# Designing a minibinder for 5-formyltetrahydrofolate cyclo-ligase

The target is 5-formyltetrahydrofolate cyclo-ligase from Thalassospira.

Target sequence: MSLDLPSAPVAKDANSQAEWRHAVRRALLGWRSALDVATHQHLSHQVQAHFSEFLENRSGATVGFYWPIQNEIDLRPVIARHLEAGGKAALPVVPGRDQSMVFHDWTPQTKMVPGFARIPEPQGTEAVAVHVLLAPLVGFDGAGDRLGYGGGFFDRTLAALKRRPLVVGIGFEATRLGNIMPHQYDVPVDVLITDRGIQTVSDQALPVEDKTDQSSPPCHLST

Starting binder sequence: MSERLRIRVALSQLSLDEIQEIVDIAEENGKEVPQILKIFFVKEKENGEERYFVELETTEGKIRFEITKEEYEAFLRAAGVL

Co-folded model of the target and the binder:
């Protein structure tokens, strides 16, 4: 599946890069909207399988996930199995305008109500820390830079957390870009999970068994 | 002569605060807003008069309400369309 993306800007200033990112975001969302149902289901099932594999040795983790919107990949079947295996799950709540997301416990039986921006949120559950935080991707690059939701809520939420979770980007392989030209305050993901598979981006994301041979240099966050 | 321009804006092109502003305006116009699926900004020109609207596709149906020219332009600018 080929994407017809706008050309990268010749000028490297912040305004030209922001305009390019907006145009790319629009193109990638158009591509995602245009996927036929069977293709979307097939790719989504592949991502679900890889995410299940990722969680196999994290059965005690609290996973902060997202309520799918705009043809995002629905991970609830995998989250339900994670809960059955003894794990925990949480969904974001935005307490008010200009505030960071706070994650609240979730199960399939949790009452859901329309929240901020009318996104469904859990009602009546406690705020919790998350160990694994999922970031739905509109686009991404091989360095773990992400093109996601505008407005900076995700990055502000990460900056406010006392304990940084393992950040996992979830998306379609077809939206891999050569270079996202990230804003200097953007936080890259630690792991990429697409229909192609699981890609570890930072040493923080390596499974415990893989970390017994520490010959690689550590990954840096983009600046 | 009537002319109509309808621009779709993806939810991810607006901040959550901006989407909430759209909800607030809808509620001021007496609309109850369920989960939003799609956002459209509409400009209509009829008999020389320009009018501006938001159309929402929601989980419980479609909603339409009028906005000012200033609001129309501000939302499209925020979305990177203007």

Every structure and binding effect described here is predicted by computer rather than measured.

1. The first variant changes the binder's Ser15 to Ala and Gln20 to Lys, and is expected to hurt badly. Ser15, in a loop, only grazes the target, but Gln20, in the first helix, packs against target Phe116 and hydrogen-bonds to the backbone of Ala117. The variant has no reliable pose. Losing the glutamine amide is a plausible cause, though neither swap is tested alone.

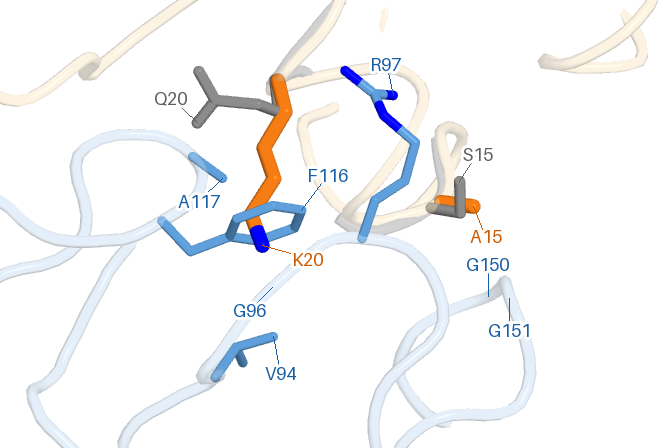
Ser15 to Ala and Gln20 to Lys, overlaid on the earlier pose near target Phe116, Ala117 and Gly150, with old side chains gray, new ones orange and target residues blue. Throughout, dashed lines are the polar contacts of just the one model drawn; some don't hold up in repeat predictions, and the text doesn't count them.

2. Swapping Leu14 to Ile and Val33 to Ile leaves the modelled interaction about the same. Both are conservative changes in loops. Ile14 merely brushes target Tyr149, while Ile33 keeps valine's packing and backbone hydrogen bond with target Arg118. Binder Ser12 gains a hydrogen bond to target Arg32, to no clear benefit. The starting design remains the running best.

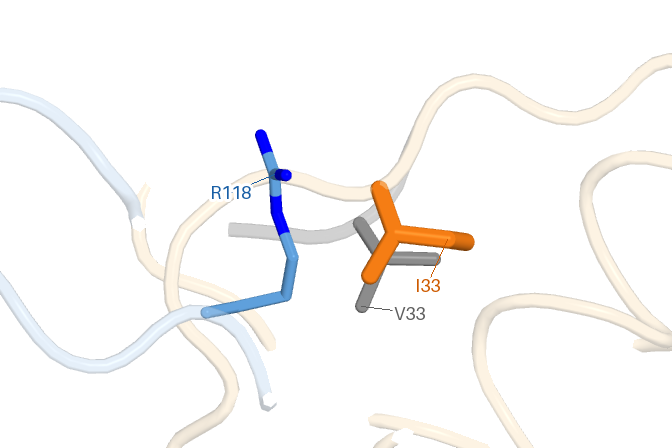
Val33 to Ile beside target Arg118.

3. For Ile36 to Lys, the predicted effect is negative. This loop isoleucine lies against target Arg118, and with lysine no dependable pose emerges. Trading a hydrophobic contact for a positive charge beside an arginine is a likely reason.

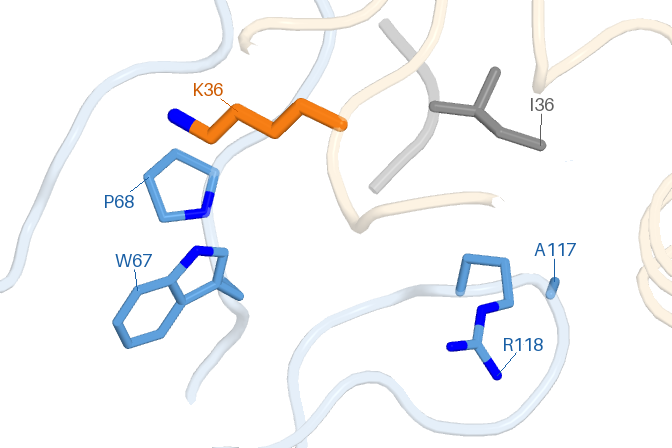
Ile36 to Lys, overlaid on the earlier pose near target Trp67 and Arg118.

4. With Ser12 to Asn, Leu14 to Gln and Asp17 to Ser, the modelled interaction gets much weaker. In the loop, Ser12 rests on target Tyr149 and Leu14 has no steady partner. Asp17, in the first helix, makes a backbone hydrogen bond with target Arg97. The variant cannot be placed with confidence, so the blame stays unassigned.

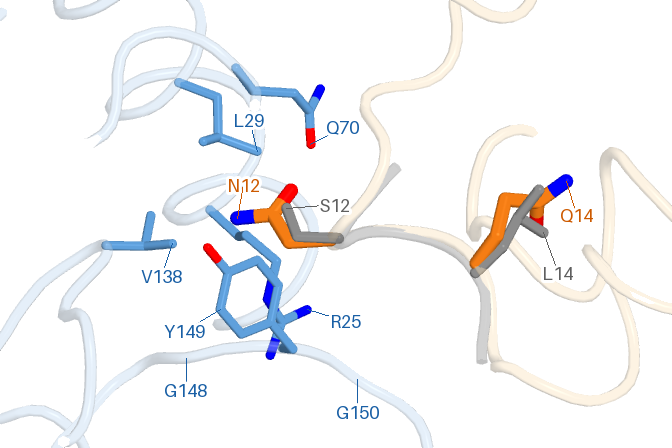
Ser12 to Asn and Leu14 to Gln, overlaid on the earlier pose near target Leu29, Gln70 and Tyr149.

5. Gln13 to Tyr is expected to help. The loop glutamine hardly reaches target Arg26, whereas tyrosine packs against both Arg26 and Leu29 on a target helix. Its broad ring probably suits the leucine and the hydrocarbon stretch of the arginine. This variant becomes the running best.

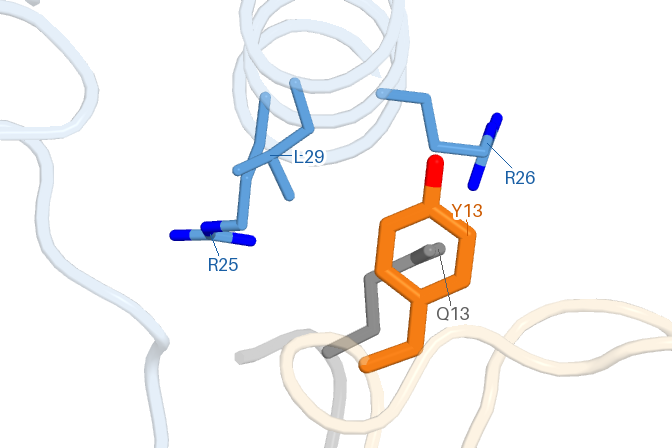
Gln13 to Tyr beside target Arg26 and Leu29.

6. Changing Ile19 to Arg has a strongly negative predicted effect. From the first helix, isoleucine packs on target Ala117, and the arginine variant finds no convincing pose. A long, charged side chain seems a poor match for this small nonpolar contact.

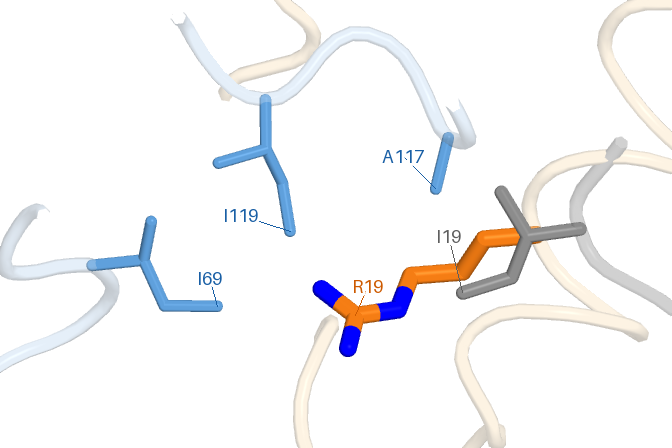
Ile19 to Arg near target Ile69, Ala117 and Ile119.

7. Next come Ala10 to Lys, Glu21 to Asp and Glu28 to Lys, and the modelled interaction gets stronger. Loop residue Ala10 only skims target Gln70, while Lys10 packs against and hydrogen-bonds to target Ser33. In the first helix, Asp21 forms a salt bridge with target Arg97, which glutamate scarcely reached, and binder Gln20 gains packing on that arginine. Position 28 has no steady contact either way. The new polar contacts may explain the gain, but no swap is isolated. All three are carried forward.

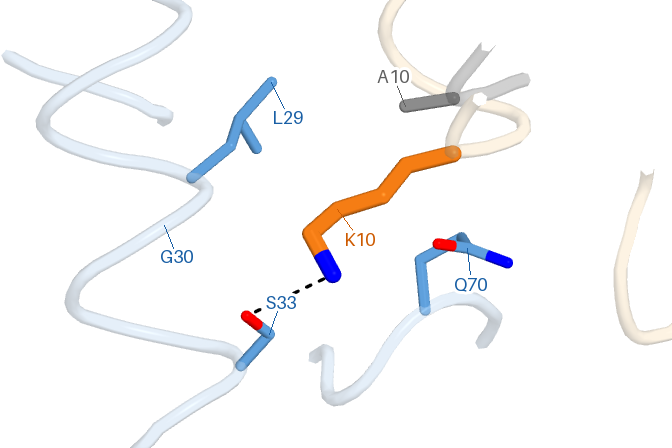
Ala10 to Lys near target Ser33 and Gln70.

8. The predicted effect of Ala79 to Asp is positive. This alanine in the second helix makes only glancing contact with target Arg26, and aspartate forms a salt bridge with it. The charge pairing appears to outweigh the packing lost between binder Leu11 and target Gln70, and between binder Ser12 and target Leu29. Asp79 joins the running best.

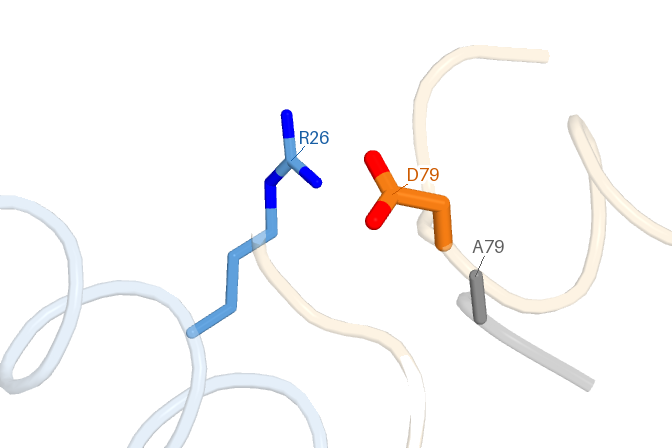
Ala79 to Asp beside target Arg26.

9. Leu16 to Tyr is expected to hurt. Leucine, in the first helix, packs against target Phe116, Ala117 and Ile119. Tyrosine keeps these and adds Ile69 and Tyr149, while binder Asp17 loses its packing on target Phe153. The contacts do not readily explain the setback, and touching more of the target is no guarantee of a gain. The swap is set aside.

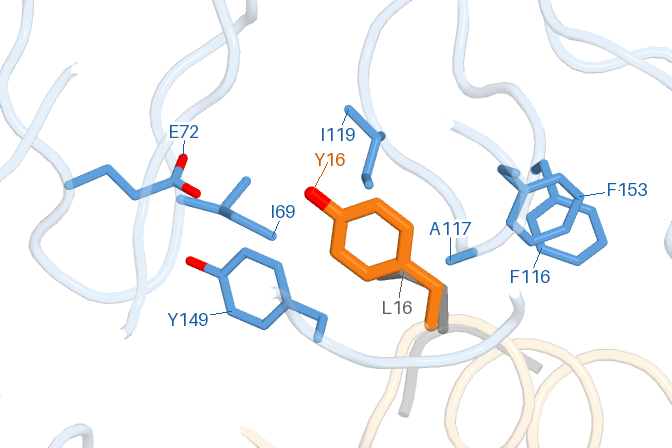
Leu16 to Tyr among target Ile69, Phe116, Ile119 and Tyr149.

10. When Ser12 to Pro accompanies Leu16 to Tyr, the modelled interaction gets stronger. Ser12 was barely in contact with target Gln70, whereas proline sits against target Gly30. Tyr16 again covers target Ile69, Phe116, Ala117 and Ile119, but now meets Phe153 instead of Tyr149. Binder Tyr13 trades target Arg26 for Gln70 and Tyr149, and Leu14 gains a backbone hydrogen bond to Gln70. Since Tyr16 alone was unfavorable, proline makes the difference here, perhaps by setting the loop in a shape that accommodates the ring. Proline is not tested by itself, and both swaps enter the running best.

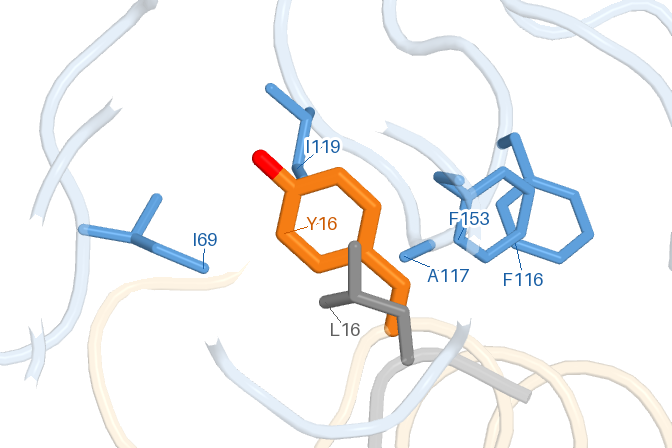
Leu16 to Tyr among target Ile69, Phe116, Ile119 and Phe153.

11. Together, Tyr16 to Ile, Gln20 to Arg and Asp79 to Arg have a large negative predicted effect, with no trustworthy pose. The variant removes the ring from the target's hydrophobic patch and the glutamine that bonds to target Ala117. It also puts positive charges near target Arg97 and Arg26, although Asp79 by now only grazes the latter. Any of these could contribute.

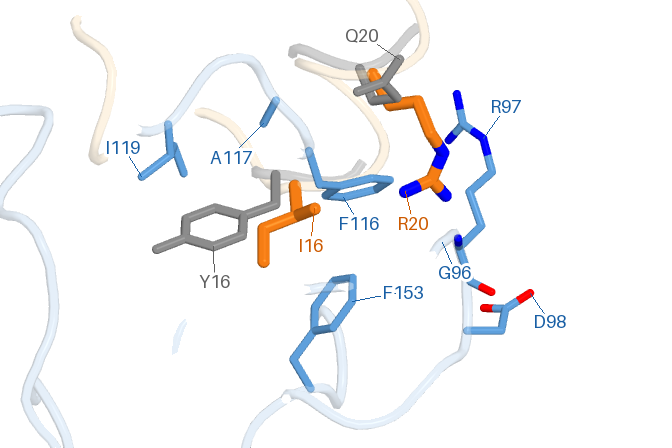
Tyr16 to Ile and Gln20 to Arg, overlaid on the earlier pose near target Arg97, Phe116 and Phe153.

12. Ile19 to Arg, tried on the current running best, is expected to hurt severely. This time there is a pose: arginine keeps the packing on target Ala117, hydrogen-bonds to its backbone and reaches Ile69. Binder Glu27 also gains a salt bridge with target Arg118. These additions do not account for the outcome, but a cost for burying charge among nonpolar residues would fit both attempts.

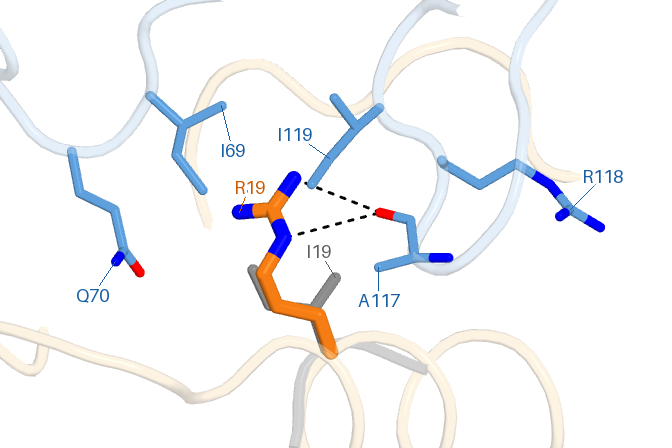
Ile19 to Arg near target Ile69, Ala117 and Arg118.

13. Tyr13 to Thr makes the modelled interaction far weaker. Tyrosine spans target Leu29, Gln70 and Tyr149, while threonine reaches only Arg26 and Leu29. The binder also loses Pro12's packing on target Gly30, Leu14's hydrogen bond to target Gln70 and Asp17's salt bridge with target Arg97. The large ring seems to brace this whole stretch.

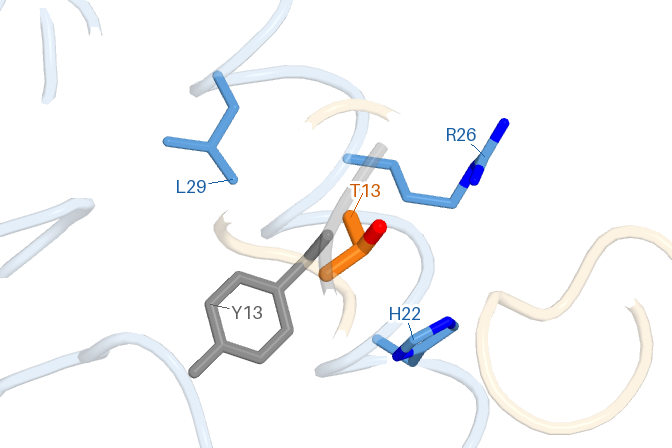
Tyr13 to Thr near target Arg26 and Leu29, with the old binder overlaid on the new pose.

14. With Leu14 to Phe, the predicted effect is sharply negative. The backbone hydrogen bond to target Gln70 survives, but binder Pro12, Tyr16 and Ile36 lose their packing on target Gly30, Ala117 and Arg118, respectively. The ring adds no contact of its own, and its bulk may shift how the binder sits.

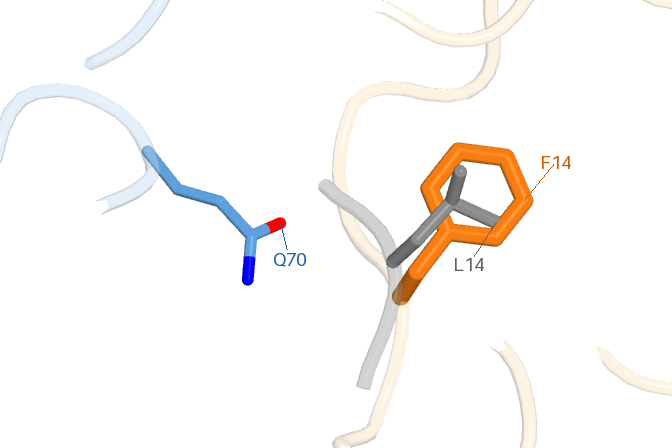
Leu14 to Phe beside target Gln70.

15. Pairing Val33 to Gln with Ile36 to Lys is expected to hurt a great deal. Both original loop residues pack against target Arg118, and the variant has no well-defined pose. Lys36 was unfavorable alone in an earlier design. A polar residue at 33 may add to the damage, though that is not separately tested.

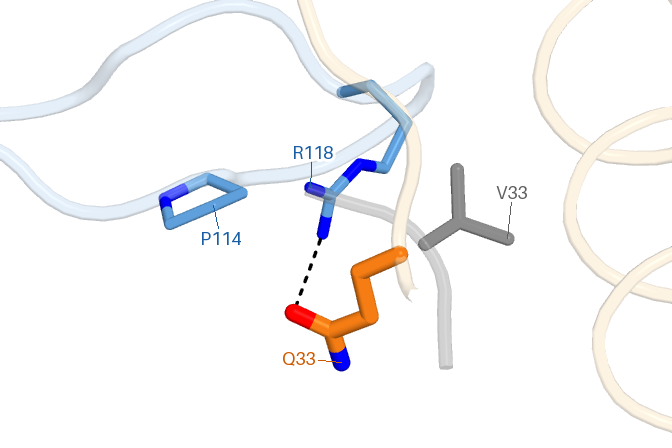
Val33 to Gln near target Pro114 and Arg118.

16. After Val33 to Asp, Ile36 to Asp and Ala78 to Ser, the modelled interaction gets much weaker. Ala78, in the second helix, only brushes target His22. Aspartates might seem natural partners for target Arg118, yet no credible pose results. Alongside the earlier swaps here, this suggests that hydrophobic packing suits that arginine better than either charge.

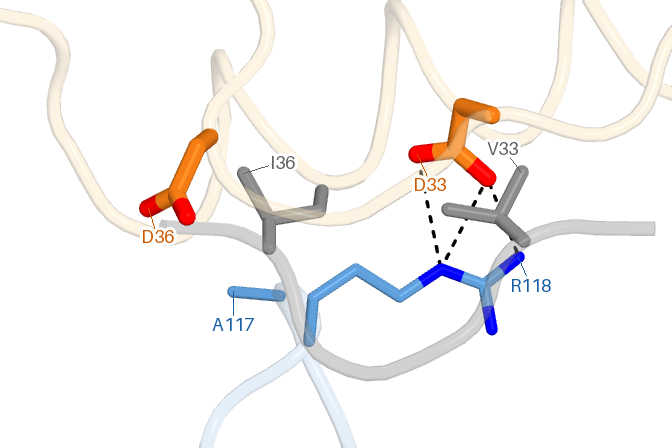
Val33 to Asp and Ile36 to Asp near target Ala117 and Arg118.

17. Combining Tyr13 to Ser, Gln20 to Met and Gly80 to Ala has a heavily negative predicted effect, and the pose is uncertain. Serine lacks the ring that spans target Leu29, Gln70 and Tyr149, and methionine lacks the amide to bond with target Ala117. Gly80, in a loop, hardly meets target Arg26. The first two swaps are the likelier causes, though they cannot be separated here.

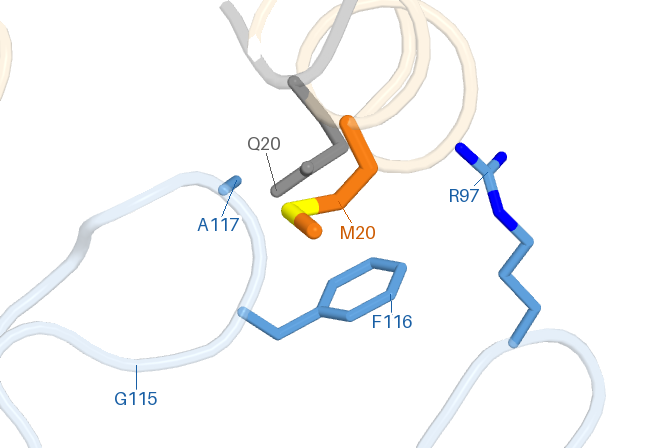
Gln20 to Met near target Arg97, Phe116 and Ala117.

The best design overall is variant 10, carrying Ala10 to Lys, Ser12 to Pro, Gln13 to Tyr, Leu16 to Tyr, Glu21 to Asp, Glu28 to Lys and Ala79 to Asp. Its modelled interaction is far stronger than the starting design's, and its interface is predicted with confidence.

Final binder sequence: MSERLRIRVKLPYLSYDEIQDIVDIAEKNGKEVPQILKIFFVKEKENGEERYFVELETTEGKIRFEITKEEYEAFLRADGVL

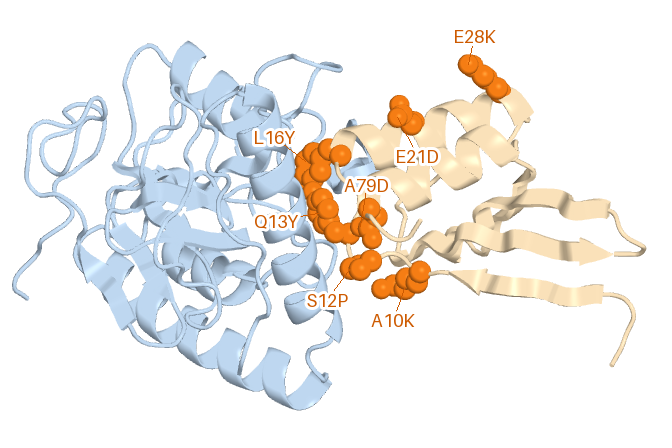
The final complex, with the target pale blue, the binder pale orange and side chains that differ from the start as orange spheres.

For this target, the predictions favor a large aromatic residue at binder position 13, against target Leu29, Gln70 and Tyr149. They favor another at 16, on the target's Ile69, Phe116, Ile119 and Phe153 patch, but only in the company of Pro12. Position 14 bonds through its backbone and appears to suit leucine or isoleucine.

Along the first helix, the favored binder keeps Ile19 on target Ala117 and Gln20 bonded to that residue's backbone, with Asp17, Asp21 and Asp24 pairing with target Arg97. Target Arg118 is met by hydrophobic side chains at 23, 33 and 36, while binder Gln35 rests on target Pro120. Asp79 was favorable when introduced, although its salt bridge does not persist.

The predictions argue against shrinking Tyr13, putting phenylalanine at 14, or placing arginine at 19 or lysine at 36. Replacing Gln20 or making position 33 polar also looks risky, though those swaps were only tried alongside others.